Student: The target is a YokE-like PH domain-containing protein from Lachnospiraceae.

Target sequence: MLTEEKLENLILKYDIPYNHNIALARRTTGREWVLPDTLENVKEFEKAEYFYVCFSEQGICIFPALENWNSGEPLVFGWKQITGFEVKKGWFTENDLRLSSGKVRLRLKLVKKMANNSWVRENMIFLDSVNYYRR

Starting binder sequence: MKTNEELFEEVMEKVNNEMSEEDVKAILRIAAGVPEDELDAVIADPDRLRAVVRELFDEYIAEEAQ

Modelled complex:
């Protein structure tokens, strides 16, 4: 798992300050994504099991977690490009995220609890409190 | 109003009858910290699986009470 410091530095490259606004996510079993045809790193996204999801006033950045938990290049969505966004309660350790933007369709489990990584729970509490920055 | 025990039994019903094995393994590894090389053994042992999920559930209930 990348440290909070490394995650903070990661999103800073996209002019997003860190304030507990990064969730850990995993791919849902049996749910297919529809990704943009122009995505240069589509194979990384199709193979990734875990993702770092950054929420902000700007929108949503979804980073694939690759080998050794290193981040690949993100999918970036501004709030005006997002046509569907929903976070529902799932099982007690995860929430269900659905995201659509034009032809893009994504589903993820947002992790609410991870052993030995208290920042995961802390960040989900914060994100719930600000409704994931959704306007 | 459901008791915590009734809620826990609903959780176990989902684990045993609704959730895929891959999803159960992911939760055990991520939330419970079960080592990768023990996941199959935990899932194959109903008493161990129930104990691990009970611990997670009890922690969740304690955290929600804060």
């Amino acid at each position: 798992m990348l440290t909070e410091e490394k995650l903070e530095n990661l999103i800073l490259k996209y002019d997003i300050p860190y304030n507990h606004n990064i969730a850990l996510a995993r791919r849902t079993t049996g749910r297919e994504w529809v990704l943009p045809d122009t995505l240069e790193n589509v194979k990384e996204f199709e193979k990734a099991e875990y993702f770092y999801v950054c929420f902000s006033e700007q929108g949503i950045c979804i980073f694939p977690a690759l080998e050794n938990w290193n981040s690949g290049e993100p999918l970036v969505f501004g709030w005006k490009q997002i046509t569907g966004f929903e976070v529902k309660k799932g099982w007690f350790t995860e929430n269900d995220l659905r995201l659509s933007s034009g032809k893009v369709r994504l589903r993820l489990k947002l992790v609410k609890k991870m052993a030995n990584n208290s920042w995961v729970r802390e960040n989900m509490i914060f994100l719930d409190s600000v409704n994931y920055y959704r306007r | 109003m459901k008791t915590n025990e009734e809620l826990f039994e609903e959780v176990m019903e989902k684990v045993n009858n609704e959730m895929s094995e891959e999803d159960v393994k992911a939760i055990l590894r991520i939330a419970a910290g079960v080592p990768e090389d023990e996941l199959d053994a935990v899932i194959a042992d109903p008493d161990r699986l129930r104990a691990v999920v009970r611990e997670l559930f009890d922690e969740y209930i304690a955290e929600e009470a804060q």

Every structure and binding effect discussed here is a computational prediction, not a measurement.

Is predicted binding preserved, improved, or reduced following M19I+Y60L?

Tutor: Reduced. In a binder loop, Ile19 touches target Trp91 as methionine does. On helix 4, Leu60 keeps the tyrosine's contact with target Phe92 and adds Thr93, Lys113 and Arg121, but binder Glu63 loses its salt bridge to Lys113. That loss may outweigh the gains, though neither edit can be singled out. The starting binder remains the parent sequence, the best so far and the basis for the next design.

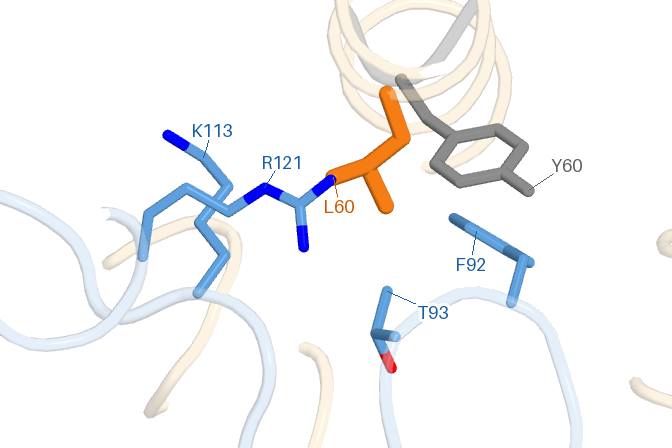
Y60L beside target Phe92, Thr93, Lys113 and Arg121, with the old side chain gray, the new one orange and target residues blue. Only one of the repeated predictions is pictured each time, with dashes for its possible hydrogen bonds; the description keeps to bonds found in a majority of the models.

Student: What consequence does V15I have for binding?

Tutor: Essentially none is predicted, so the parent sequence stays. Either side chain on binder helix 1 rests against target Trp91, and the extra carbon seems to offer little.

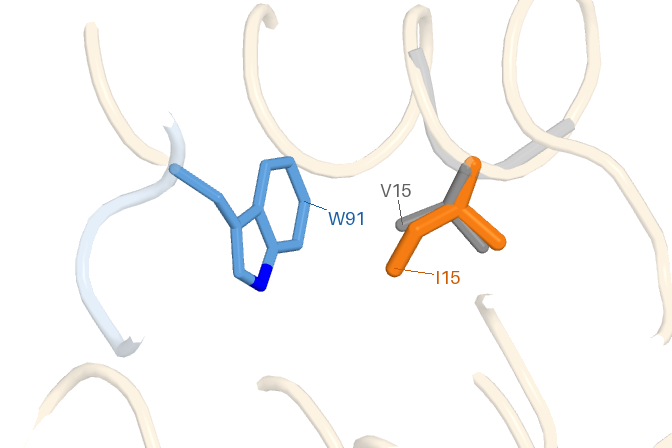
V15I beside target Trp91.

Student: Does binding get worse or better with V15W+S20Q?

Tutor: Worse, according to the prediction. Gln20, in the binder loop, makes fuller contact with target Thr29 than serine does. However, Trp15 finds no stable partner, and target Trp91 loses contact with both binder position 15 and Ile27. Tryptophan may be too bulky here, although the two edits aren't separated.

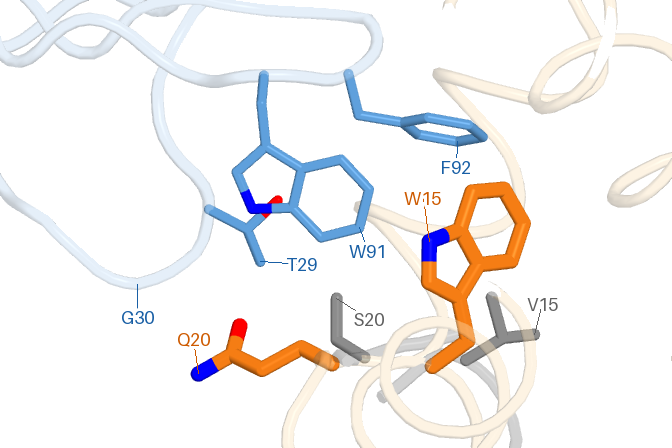
V15W+S20Q with target Thr29, Trp91 and Phe92.

Student: How would you categorise A32P: affinity-enhancing, affinity-reducing, or affinity-neutral?

Tutor: Affinity-reducing, as modelled. Proline sits against target Ala115, which alanine only grazes, but binder Arg29 loses its salt bridge to target Glu49, and binder Ile30 leaves target Tyr50. Proline lacks the backbone hydrogen used in helical bonding, so it may distort this part of helix 2.

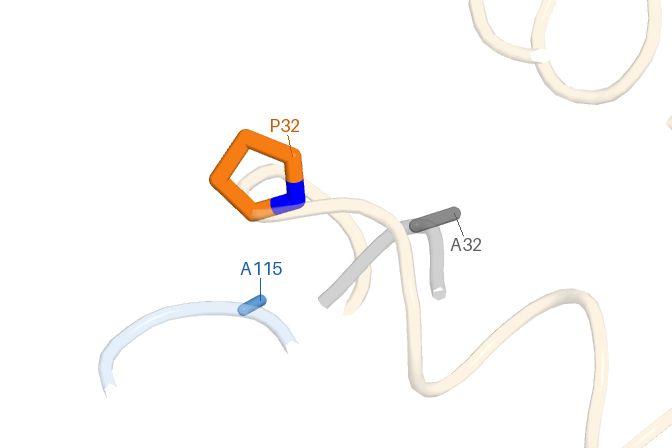
A32P near target Ala115, with the old binder laid onto the new pose.

Student: Does E22Q+L56Y impair binding?

Tutor: Yes, predicted binding is severely impaired. In the parent sequence, Glu22 on helix 2 just brushes target Thr29, while Leu56 on helix 4 nestles against target Phe92 and Lys113. The edited binder cannot be placed reliably, so its contacts are unknown. Crowding by the larger tyrosine is plausible but unproven.

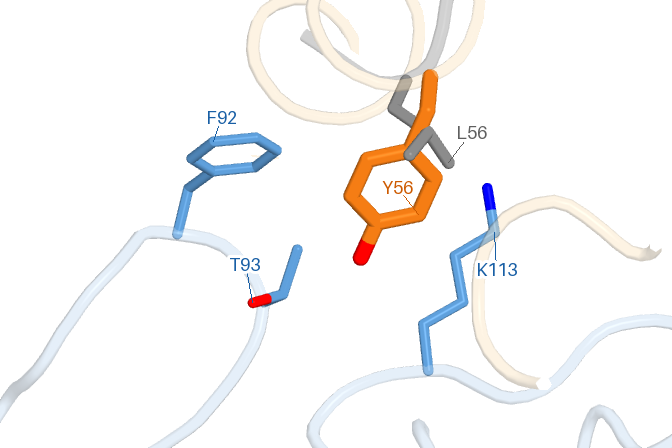
L56Y with target Phe92, Thr93 and Lys113.

Student: Does E59V leave binding intact?

Tutor: No, it is predicted to impair binding. Glu59 on binder helix 4 lies along target Lys113 and forms a salt bridge with it. Valine, short and uncharged, hardly reaches that lysine, which also loses contact with binder Ala31. The charge pair appears to matter.

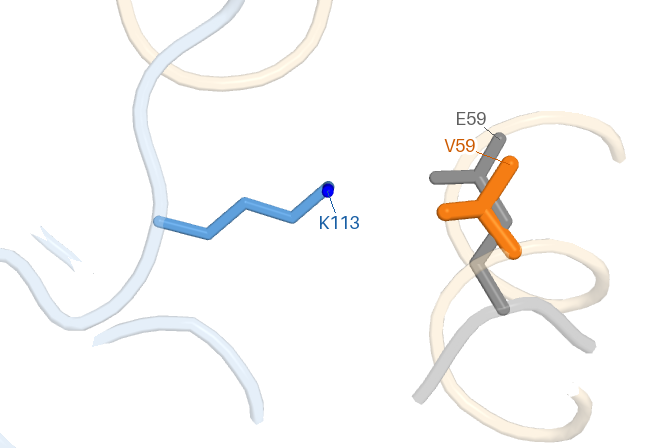
E59V beside target Lys113.

Student: Following R29F, is binding preserved, improved, or reduced?

Tutor: Preserved, in the prediction. Arg29 on binder helix 2 forms a salt bridge with target Glu49 and both touches and hydrogen-bonds to Tyr50. Phenylalanine gives up the polar bonds and lies against the target's aromatic Tyr50 and Trp69, while binder Ala31 loses target Lys113. The trade seems about even, and the parent sequence is unchanged.

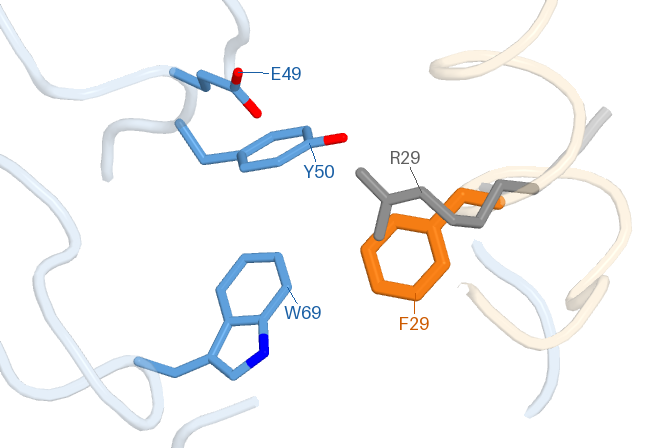
R29F with target Glu49, Tyr50 and Trp69.

Student: What does K14E+R29F do to binding?

Tutor: Predicted binding becomes stronger. Binder Phe29 again meets target Tyr50 and Trp69. On helix 1, Glu14 hydrogen-bonds to target Trp91, which lysine scarcely reaches; a carboxylate can accept a bond from the tryptophan ring's NH, as lysine's charged amine cannot. Since R29F alone is neutral, K14E appears to make the difference, at least alongside Phe29. Both edits enter the parent sequence.

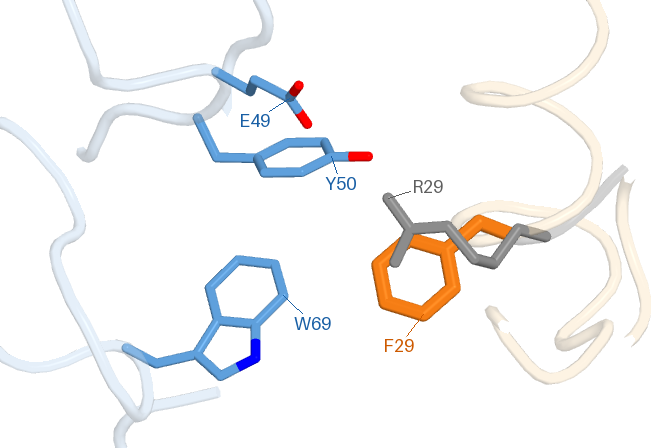
R29F in the K14E+R29F design, with target Glu49, Tyr50 and Trp69.

Student: Can you tell me whether binding gets worse or better with I30N?

Tutor: Worse is the prediction. Ile30 on binder helix 2 fills a hydrophobic patch formed by target Leu24, Tyr50, Trp69, Val111 and Met114. Asparagine keeps the backbone hydrogen bond to target Ala115 and adds a bond to Tyr50, but loses Leu24, Trp69 and Val111. One polar bond probably cannot repay that much lost packing.

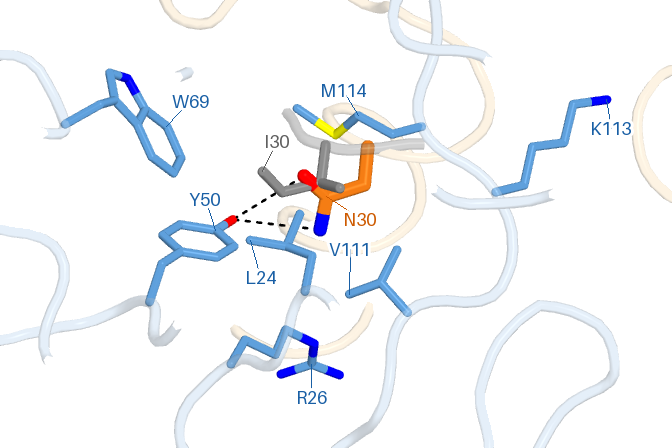
I30N among target Leu24, Tyr50, Trp69, Val111 and Met114.

Student: Is I30E+L56Y affinity-enhancing, affinity-reducing, or affinity-neutral?

Tutor: It is computed to be strongly affinity-reducing. No dependable arrangement of the complex emerges, so there are no new contacts to read. Binder Glu30 would bring a charge into that hydrophobic patch, and Tyr56 might crowd target Phe92. Both designs containing L56Y fare very poorly, but neither tests it alone.

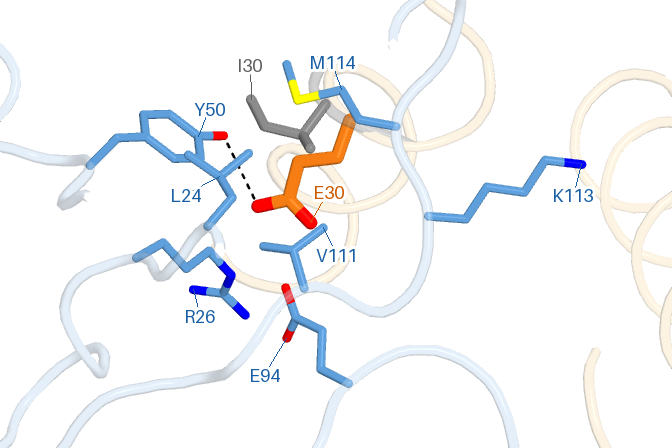
I30E among target Leu24, Tyr50, Val111 and Met114.

Student: Does E14R+L56Q impair binding to the target?

Tutor: Yes, expected binding falls sharply. Binder Arg14 touches target Trp91 but lacks the glutamate's hydrogen bond. Binder Gln56 stays against target Phe92 and swaps leucine's packing against Lys113 for a hydrogen bond. Binder Ile27 and Ala31 also lose target Glu94 and Thr93, respectively. The missing bond, a polar group beside Phe92, or both could be responsible.

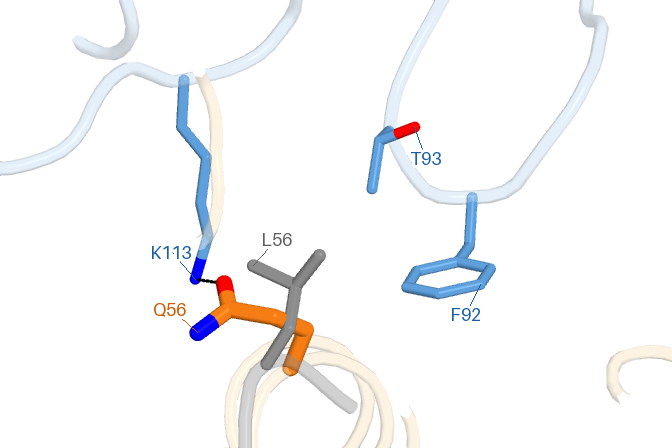
L56Q with target Phe92, Thr93 and Lys113.

Student: Is binding left intact by E22N+D23Y?

Tutor: No, modelled binding is greatly impaired. On binder helix 2, Asp23 forms a salt bridge with target Arg26 and hydrogen-bonds to both the backbone and side chain of target Thr29. Tyrosine still touches Arg26 and bonds to target Glu94, but that network is gone. Thr29 also loses its contact with binder position 22 and its bond to binder Ser20. The site seems to suit a short acidic side chain, though the edits' shares are unknown.

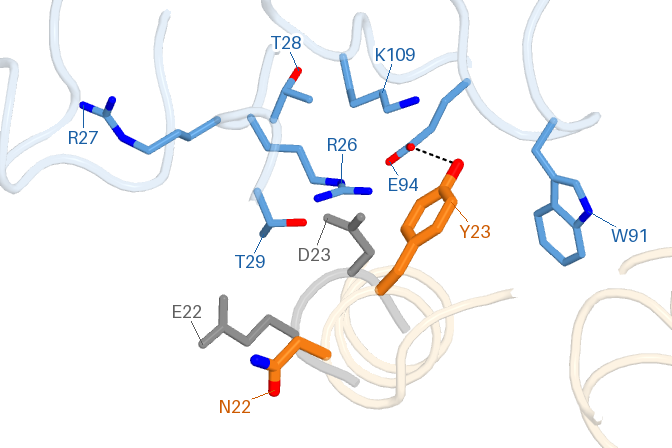
E22N+D23Y with target Arg26, Thr29 and Glu94.

Student: Is binding preserved, improved, or reduced following E63I?

Tutor: Reduced, by the computation. Glu63 on binder helix 4 makes salt bridges to target Lys113 and Arg121. Isoleucine still leans on Arg121 but can pair with neither charge. As with E59V, this basic patch appears to favor an acidic partner.

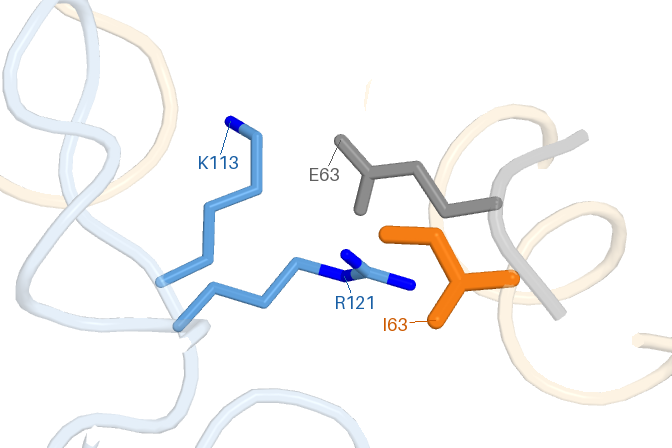
E63I with target Lys113 and Arg121.

Student: What consequence does V15A have for binding?

Tutor: Binding is predicted to become stronger. Alanine on binder helix 1 still touches target Trp91, which gains a hydrogen bond from the backbone of binder Val11 and packing from binder Glu14 and Val53. A smaller side chain may let the ring settle among its neighbors, consistent with isoleucine bringing no gain and the tryptophan design faring worse. V15A joins the parent sequence.

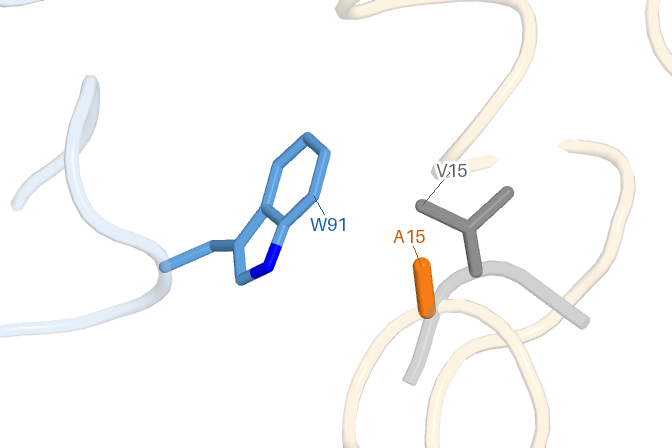
V15A beside target Trp91.

Student: Does binding get worse or better with V11A?

Tutor: Better, as predicted, so V11A is carried forward too. On binder helix 1, alanine retains valine's contacts with target Trp91 and Phe92, including the backbone hydrogen bond. Binder Leu56 now reaches Trp91, although binder Ala15 loses that contact and binder Tyr60 loses a bond to the Phe92 backbone. Extra room for the rings may help, but these mixed changes don't clearly explain the gain.

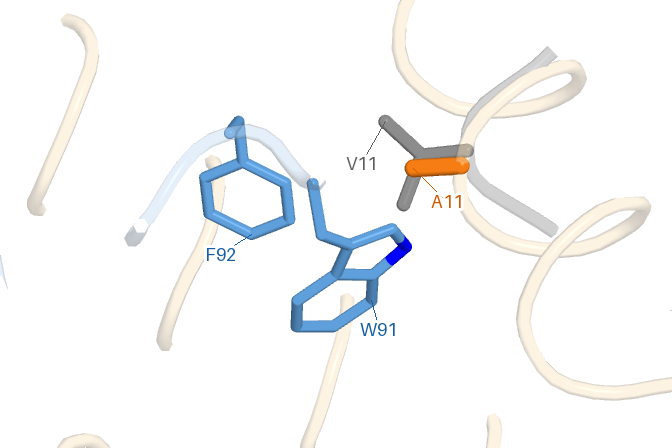
V11A with target Trp91 and Phe92.

Student: Categorise A11S: affinity-enhancing, affinity-reducing, or affinity-neutral.

Tutor: Affinity-reducing, in the prediction. Serine keeps the backbone bond to target Trp91 and the contact with Phe92, but neither it nor binder Leu56 packs against Trp91. Taken with the valine result, this suggests that position 11 needs to be nonpolar as well as small.

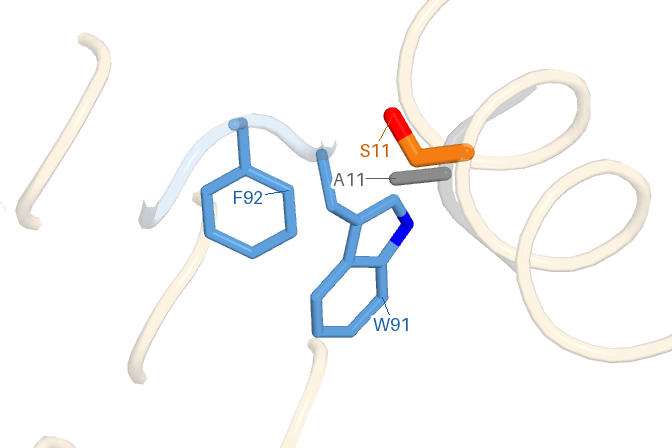
A11S with target Trp91 and Phe92.

Student: Does I27L+E63Q impair binding?

Tutor: Yes, computed binding is impaired. On binder helix 2, Leu27 keeps isoleucine's contact with target Trp91 but trades Glu94 for Thr93. Binder Gln63 hydrogen-bonds to target Arg121, yet both of the glutamate's salt bridges vanish. The lost charge echoes E63I, though I27L may contribute too.

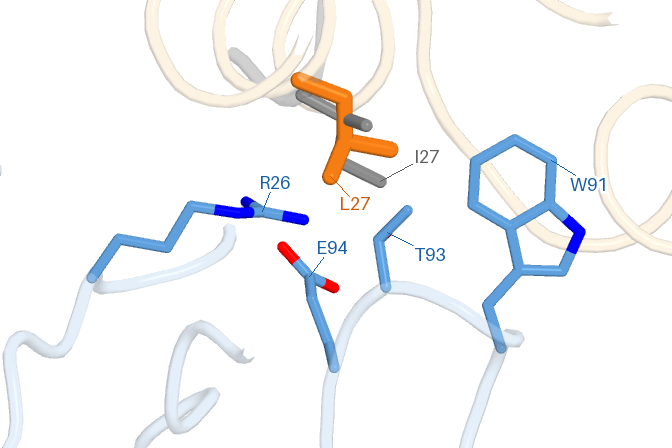
I27L with target Arg26, Trp91, Thr93 and Glu94.

Student: Which design is best overall?

Tutor: The one carrying V11A+K14E+V15A+R29F. It is predicted to bind far better than the starting binder, and its interface is modelled with confidence.

Final sequence: MKTNEELFEEAMEEANNEMSEEDVKAILFIAAGVPEDELDAVIADPDRLRAVVRELFDEYIAEEAQ

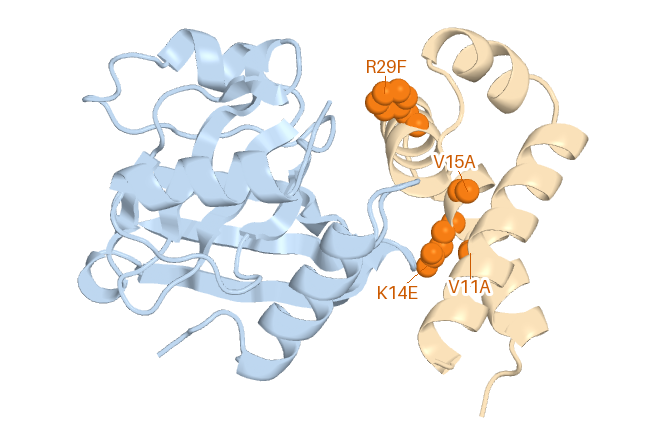
The whole final complex, with the target pale blue, the binder pale orange and the side chains of V11A+K14E+V15A+R29F as orange spheres.

Student: What does this target want from a binder?

Tutor: The predictions favor a roomy, largely nonpolar cradle for target Trp91 and Phe92, lined by binder Ala11, Met19, Ile27, Val53, Leu56, Phe57 and Tyr60. Alanine does best of the residues tried at binder positions 11 and 15. Glutamate is favored at 14, although in the final complex it rests against Trp91 without the earlier hydrogen bond.

They also favor hydrophobic Ile30 on the binder against target Leu24, Tyr50 and Met114, while binder position 29 tolerates arginine or phenylalanine. Acidic binder residues meet the target's positive charges: Asp23 pairs with target Arg26 and bonds to Thr29, Glu59 pairs with target Lys113, and Glu63 bridges target Lys113 and Arg121.

On the binder, the predictions argue against serine at 11, a polar residue at 30, proline at 32, and removing the charge at 59 or 63. Tryptophan at 15, tyrosine at 23, and tyrosine or glutamine at 56 also look worth avoiding, though that evidence comes only from paired edits.